# Swap by swap: a nanobody against a FecR N-terminal domain-containing protein

The target is a FecR N-terminal domain-containing protein from Burkholderiales genera incertae sedis.

Target sequence: MSSDQDREDPAQELAMQAAWEWVMKAHEQPLGDVELDALNRWLDADPRHRTAHAQASRLWLLSGLVPPAHDDDGLPH

Starting nanobody, numbered sequentially along its chain: QLQLVESGGGLVQAGGSMRLSCAASRNITRFIMGWHRQAPGKQRELVARIVPLLNAYADSVKGRFTISRDNTKNTVYLQMNSLKVEDTAVYYCAALSLDTAELYWGQGTQVTVSS

Folding the sequences together gives this model.
């Protein structure tokens, strides 16, 4: 039995996968009008979509941050 | 806690290829995995990231570098082709937990590209 398994709910997992696709698409190139409209429709279709997109956006930002330059950055466990 | 250990660095001539590996101490399925690099006198910069099903790259390495992951081996790779002297840097593996947002770093591996 796995102790740190998945985020459970299949609908939430699907929402997170779609959110990642939207976040990365916007990162790779500016969304055109058609894609922006599709994103807004998707965000409005389900509260889980909006939550997932916000979470994916935050995690994406954090994963790209430059680490601190001070000496306690990674040598201590 | 998550420990990350990079390997595969070394000396390579410009135009050559090199593959970096990052071994994680436990399952990485729930992490954003990435590679950063820090050249002498420069700030550490993001090179590549991988999330479920998708990859992203810095503009300076697009088309030359490929990030991949093997969740069954808890390992992330960075394949570097068409290497340039400006790719010389210490390369660091990073992992961000999707569950806790905790960020983990490896100790780094030196890549030196000679002309």

All structures and binding effects here are model predictions, so experiments could tell a different story.

## Design 1: Arg49His + Leu96Tyr

Problem: What do aromatic rings do at these CDR2 and CDR3 positions?

Solution: They are expected to hurt binding. In the starting design, Arg49 lies against target Trp60 and Ser63, hydrogen-bonding to Ser63 and the Trp60 backbone. Leu96 nestles against target Leu59, Leu62 and Ser63. The variant cannot be placed reliably, so its contacts are unknown, but histidine may lack arginine's reach.

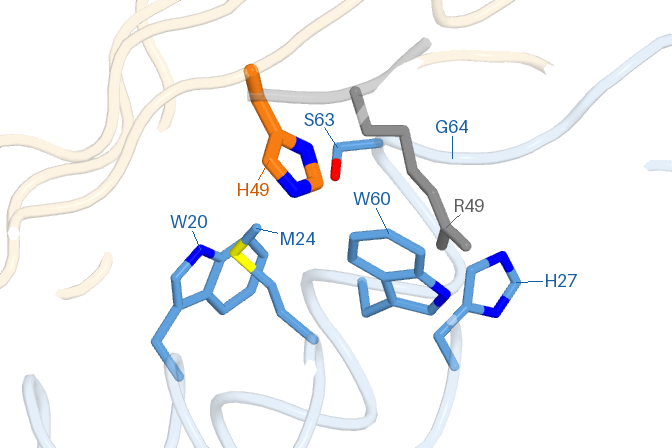
Arg49His near target Trp60 and Ser63, with the old side chain gray, the new one orange and target residues blue. In every panel, a dashed line is a polar contact in that particular model; the text counts only contacts that most of the models share.

## Design 2: Arg49Lys + Leu98Phe

Problem: How does lysine fare alongside a phenylalanine in CDR3?

Solution: The pair comes out behind in the prediction, with no dependable pose. Lysine keeps the charge but may not reproduce arginine's hydrogen bonds. Leu98's contact with target Leu59 could also be disturbed.

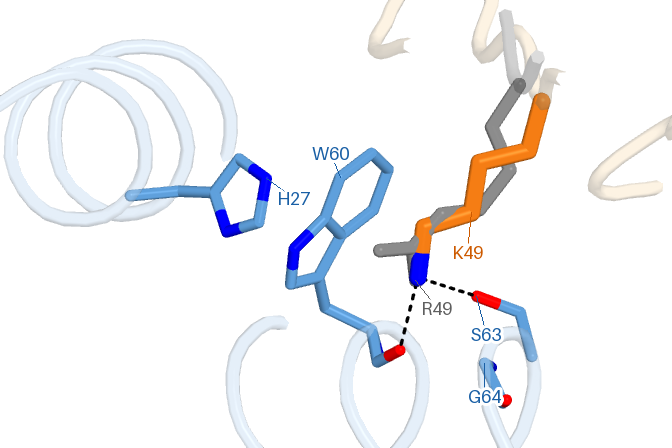
Arg49Lys beside target Trp60 and Ser63.

## Design 3: Leu96Phe + Ala101Val

Problem: What if CDR3 carries larger nonpolar side chains?

Solution: Predicted binding is about the same. The pose shifts, yet Phe96 meets target Leu59, Leu62 and Ser63 just as leucine does. Val101, like alanine, only grazes that patch. Neither swap is kept.

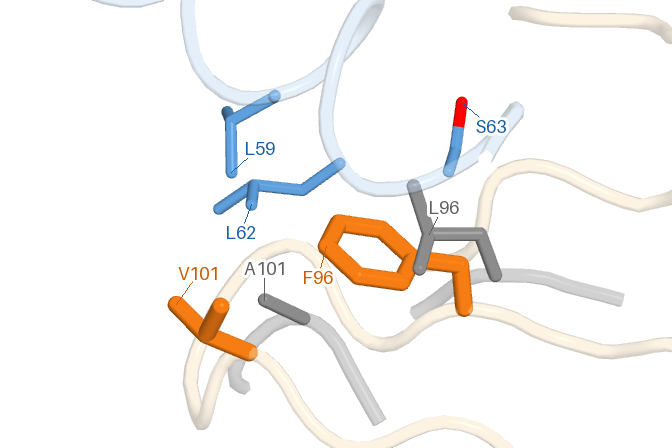
Leu96Phe + Ala101Val with target Leu59, Leu62 and Ser63.

## Design 4: Leu96Asn + Ser97Ile

Problem: What happens when two CDR3 neighbors trade polarity?

Solution: The trade is expected to hurt. No trustworthy pose emerges, but polar asparagine probably suits the target's leucines poorly. Ser97 has no consistent target contact, so isoleucine there may offer little compensation.

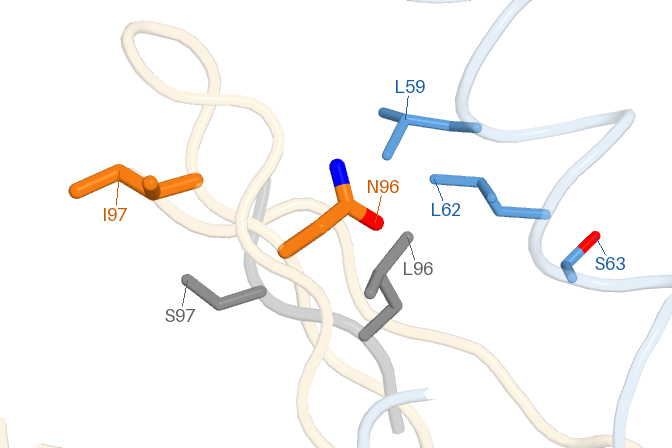
Leu96Asn + Ser97Ile near target Leu59, Leu62 and Ser63.

## Design 5: Arg49Gln + Asp99Leu

Problem: What follows from neutralizing a charge in both CDR2 and CDR3?

Solution: This design falls behind in the prediction, and its placement is uncertain. Asp99 only brushes target Arg7 in the working design, making the loss of Arg49's hydrogen bonds the likelier cause.

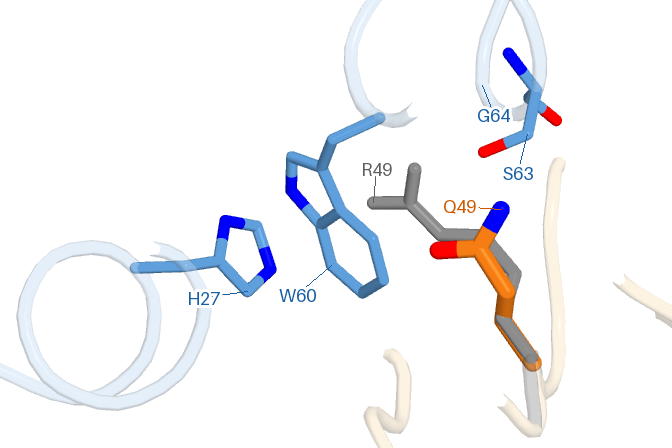
Arg49Gln overlaid on the working design's pose, near target Trp60 and Ser63.

## Design 6: Thr29Ser + Arg49Lys

Problem: How does Lys49 do with a small CDR1 swap instead?

Solution: The combination is expected to hurt and gives no reliable pose. Thr29 has no steady partner on the target, so the result suggests that positive charge alone cannot replace Arg49.

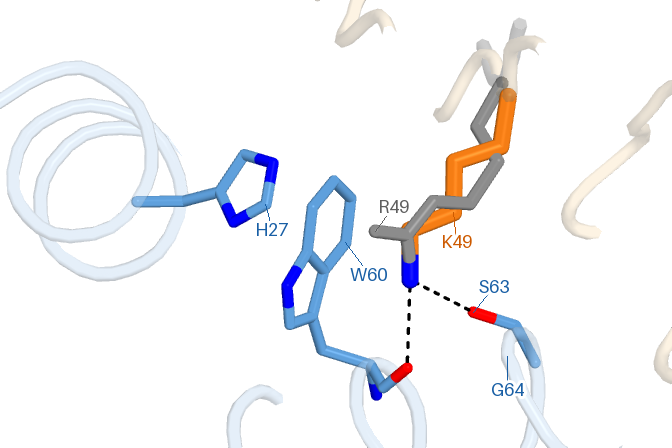
Arg49Lys with target His27, Trp60 and Ser63.

## Design 7: Arg30Glu + Asn55Phe

Problem: What about reversing a CDR1 charge and adding a ring to CDR2?

Solution: The prediction is roughly level. Arg30 sits against target Arg7, positive beside positive. Glutamate removes that pairing but finds no lasting contact, so gain and loss may cancel. Phe55 skims target Met24, whereas Asn55 has no regular contact. The start remains the working design.

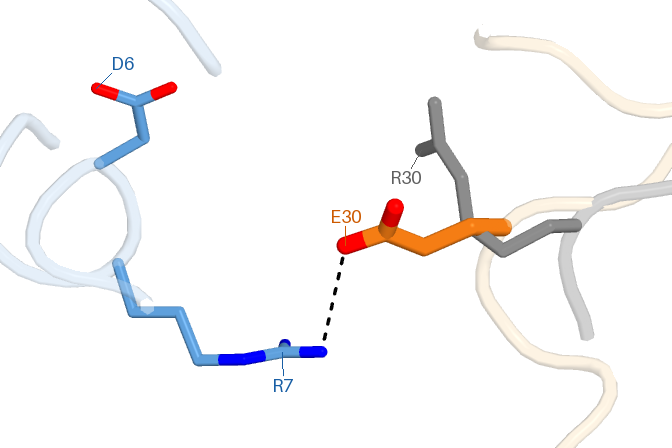
Arg30Glu near target Asp6 and Arg7.

## Design 8: Ile32Ser + Leu54Ala

Problem: How does the nanobody respond to smaller side chains in CDR1 and CDR2?

Solution: It comes out behind in the prediction. Ile32 rests on target Trp20, Leu59 and Ser63, and Leu54 on target Trp20 and Glu21. The new pose is unresolved, but both swaps plausibly strip nonpolar cover from the tryptophan.

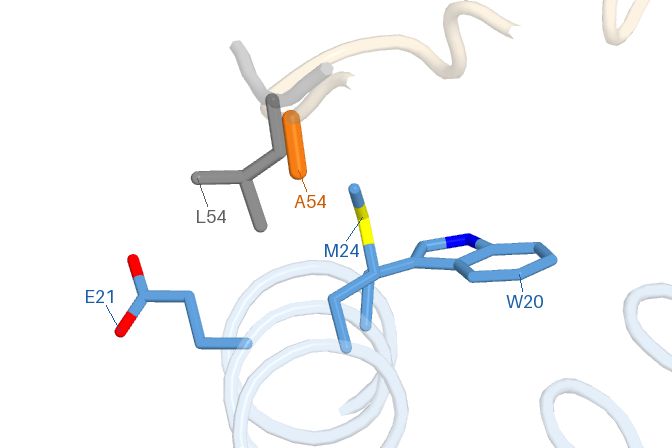
Leu54Ala overlaid on the working design's pose, near target Trp20, Glu21 and Met24.

## Design 9: Leu54Ile + Leu96Tyr

Problem: What if one leucine becomes its isomer and another becomes tyrosine?

Solution: These swaps are expected to hurt, and leave no clear pose. Isoleucine's branching may fit poorly beside target Trp20. Since Phe96 is tolerated in design 3, tyrosine's hydroxyl is another suspect.

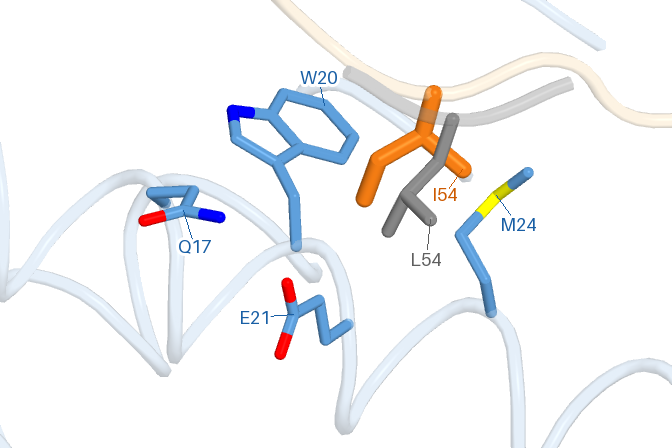
Leu54Ile with target Gln17, Trp20, Glu21 and Met24.

## Design 10: Leu54Phe + Leu96Asp

Problem: How do a ring and an acid fare at those same positions?

Solution: The prediction puts them behind, without a convincing placement. Burying aspartate against target Leu59 and Leu62 would be costly, though the bulkier Phe54 may contribute.

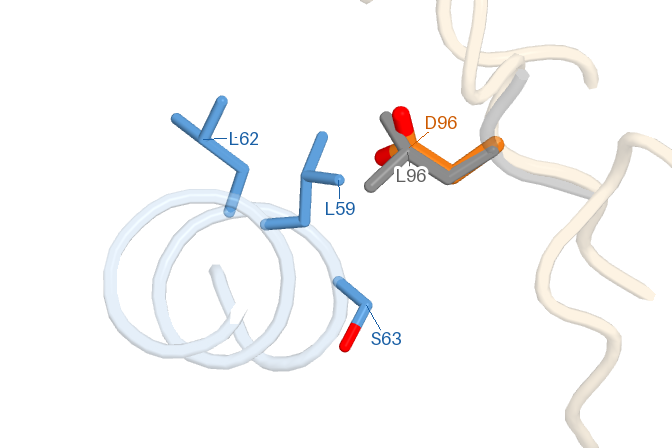
Leu96Asp overlaid on the working design's pose, near target Leu59, Leu62 and Ser63.

## Design 11: Arg30Tyr + Asn55Thr

Problem: What do hydroxyl-bearing side chains do in CDR1 and CDR2?

Solution: They are expected to help, and this becomes the working design. Tyr30 keeps the contact with target Arg7 without the like charge, probably relieving repulsion. Thr55 only grazes target Met24. In the shifted pose, binder Asp99 forms a salt bridge with target Arg7, and Leu54 also reaches target Met24. Neither swap is tested alone.

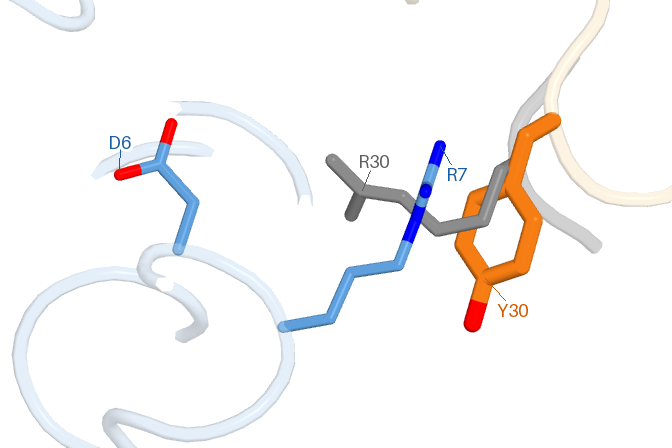
Arg30Tyr beside target Asp6 and Arg7.

## Design 12: Leu54Ile + Asp99Asn

Problem: Do two swaps that preserve size make a difference?

Solution: They come out behind the new working design in the prediction. The pose is uncertain, but neutral asparagine cannot keep the salt bridge to target Arg7. Isoleucine may also upset the fit against target Trp20, Glu21 and Met24.

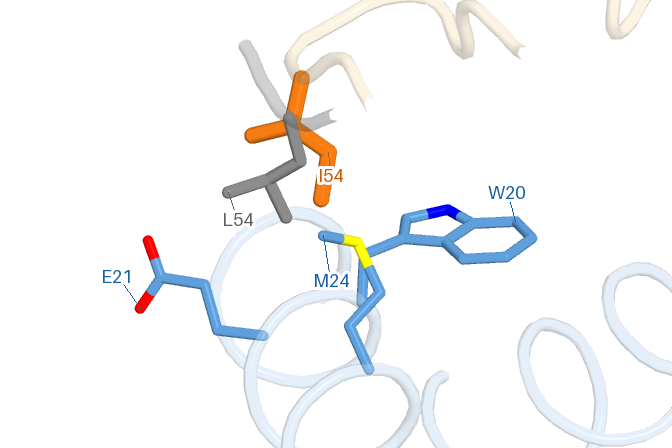
Leu54Ile near target Trp20, Glu21 and Met24.

## Design 13: Arg49His + Val51Glu

Problem: What happens with histidine and glutamate in CDR2?

Solution: The design lands far behind in the prediction, with no settled pose. Val51 lies against target Trp20 and Trp60, probably an unwelcoming place for a charge, and Arg49's hydrogen bonds are likely lost too.

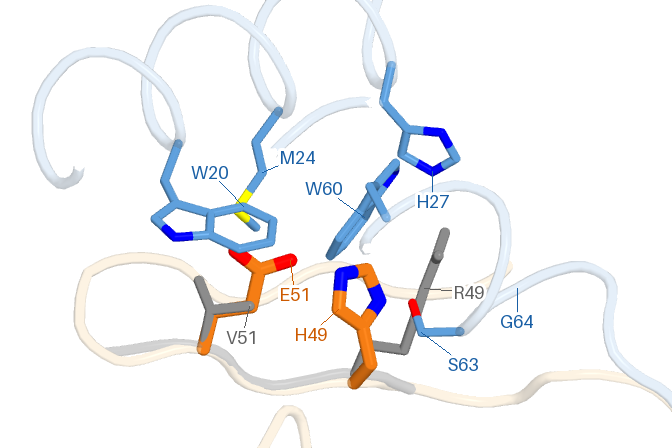
Arg49His + Val51Glu overlaid on the working design's pose, near target Trp20, Trp60 and Ser63.

## Design 14: Tyr30Trp + Arg49Met

Problem: How does a larger CDR1 ring combine with methionine in CDR2?

Solution: The pair is expected to hurt greatly. Methionine is long but cannot donate arginine's hydrogen bonds, a plausible cause. Without a credible pose, there is no telling whether Trp30 keeps tyrosine's contact with target Arg7.

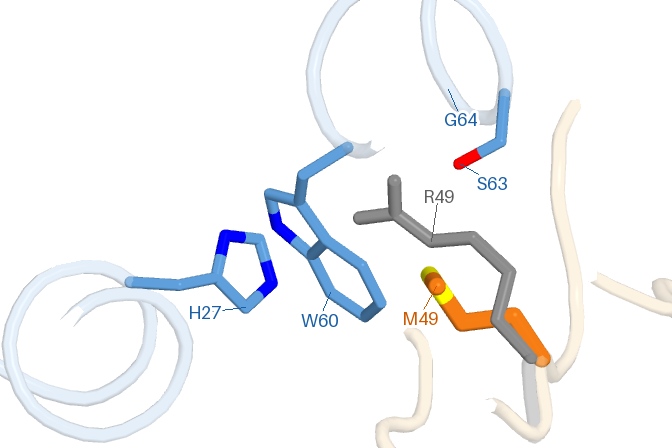
Arg49Met overlaid on the working design's pose, near target Trp60 and Ser63.

## Design 15: Arg49Gly + Asp99Arg

Problem: What if an arginine leaves CDR2 and another enters CDR3?

Solution: The prediction places this far behind and yields no firm pose. Glycine has no side chain to offer target Trp60 and Ser63, while Arg99 would turn attraction to target Arg7 into repulsion.

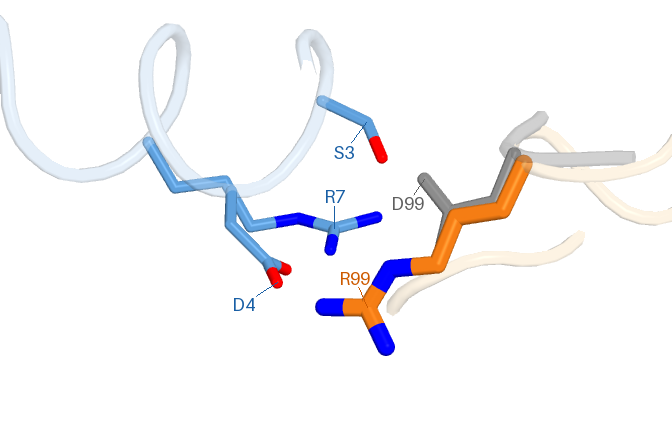
Asp99Arg overlaid on the working design's pose, near target Ser3, Asp4 and Arg7.

## Design 16: Leu54His + Thr55Pro

Problem: What do adjacent histidine and proline do in CDR2?

Solution: They are expected to hurt a great deal. The new contacts cannot be established, but histidine is more polar than the leucine covering target Trp20 and Met24. Proline may distort the loop, even though Thr55 hardly meets the target.

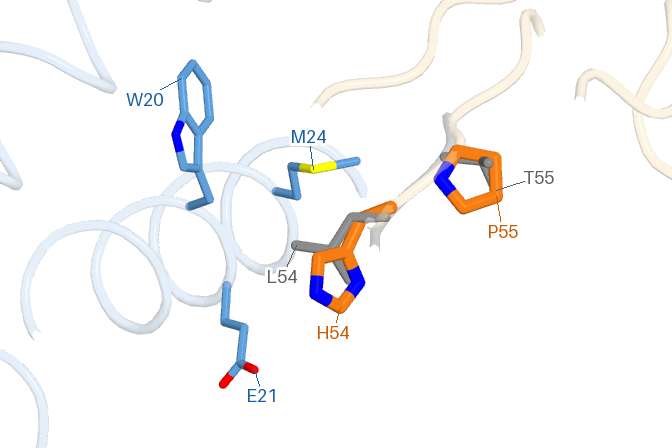
Leu54His + Thr55Pro overlaid on the working design's pose, near target Trp20, Glu21 and Met24.

## Design 17: Tyr30Trp + Leu98Trp

Problem: What comes of placing tryptophan in both CDR1 and CDR3?

Solution: This comes out ahead in the prediction and becomes the working design. Leu98 contacts target Trp20 and Leu59. Trp98 keeps both, adds target Met16, Ala52, Gln55 and Ala56, and makes a backbone hydrogen bond with Gln55. Its broad ring seems to fill a mostly nonpolar space between helices.

The pose shifts, with Trp30 meeting target Glu13 and Met16 instead of Arg7, and binder Val51 losing target Trp60. Trp98 looks like the larger contributor, but the swaps are not separated.

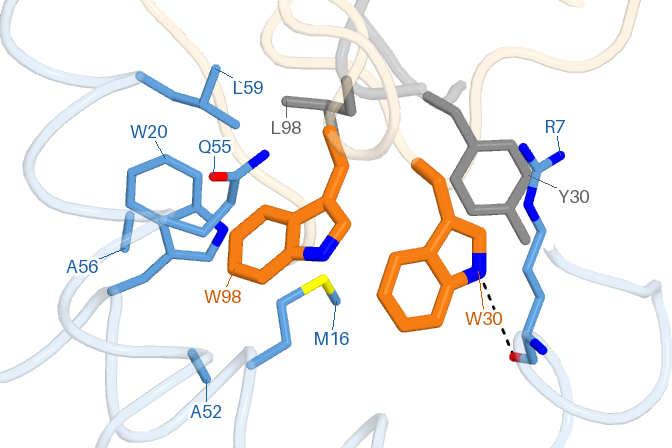
Tyr30Trp + Leu98Trp with target Met16, Trp20, Gln55 and Leu59.

## Design 18: Trp30Tyr + Pro52Phe

Problem: What if tyrosine returns to CDR1 while a CDR2 proline becomes phenylalanine?

Solution: Together they are expected to help, and both are kept. Tyr30 retains tryptophan's contacts with target Glu13 and Met16 and adds a hydrogen bond to Glu13. Where Pro52 only brushes the surface, Phe52 settles against target Met16, Gln17 and Trp20. Either swap, or both, could explain the gain.

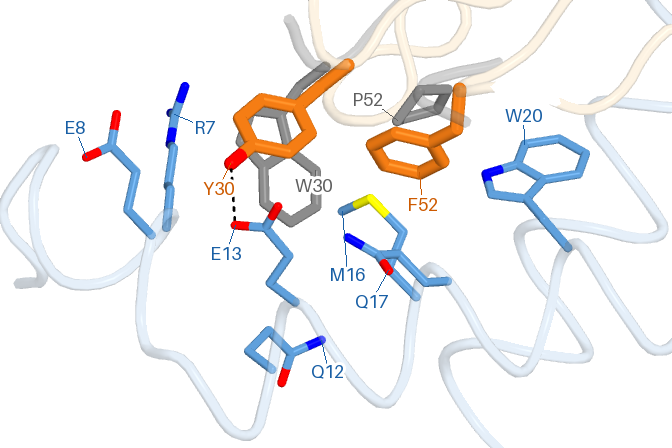
Trp30Tyr + Pro52Phe with target Glu13, Met16, Gln17 and Trp20.

## The combined swaps: Arg30Tyr + Pro52Phe + Asn55Thr + Leu98Trp

Design 18 is the best overall and comes out far ahead of the start in the prediction. Its interface is modelled with moderate confidence.

Final sequence: QLQLVESGGGLVQAGGSMRLSCAASRNITYFIMGWHRQAPGKQRELVARIVFLLTAYADSVKGRFTISRDNTKNTVYLQMNSLKVEDTAVYYCAALSWDTAELYWGQGTQVTVSS

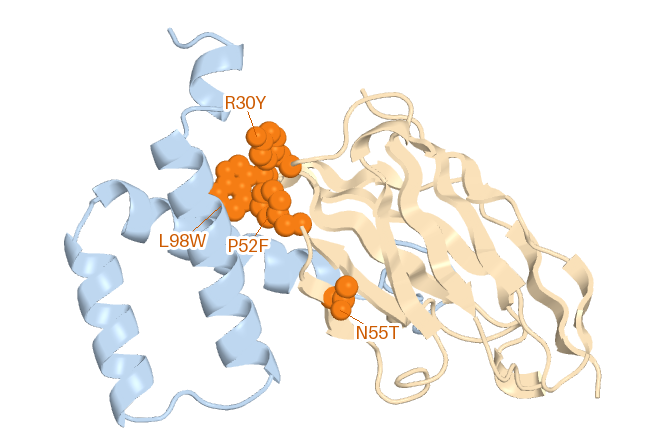
The whole final complex, with the target pale blue, the binder pale orange and side chains that differ from the start as orange spheres.

## What this target wants from a binder

The predictions favor broad nonpolar coverage around target Met16, Trp20 and Leu59. On the binder, aromatic Phe52 and Trp98 supply it alongside aliphatic Ile32, Val51 and Leu54. Leu96 covers target Leu59 and Leu62, where phenylalanine also seems tolerated. Binder Ala56 and Trp105 add contacts with target Trp60 and Pro67, respectively.

The favored polar partners are Arg49 for target Ser63 and the Trp60 backbone, Tyr30 for target Glu13, and Asp99 for target Arg7.

Every design that replaces Arg49, Leu54 or Asp99 falls behind in the prediction, as do those with a polar group at binder position 96, an acid at 51 or serine at 32. The predictions also favor keeping positive charge away from target Arg7. Because the swaps all come in pairs, these preferences for individual positions remain inferences.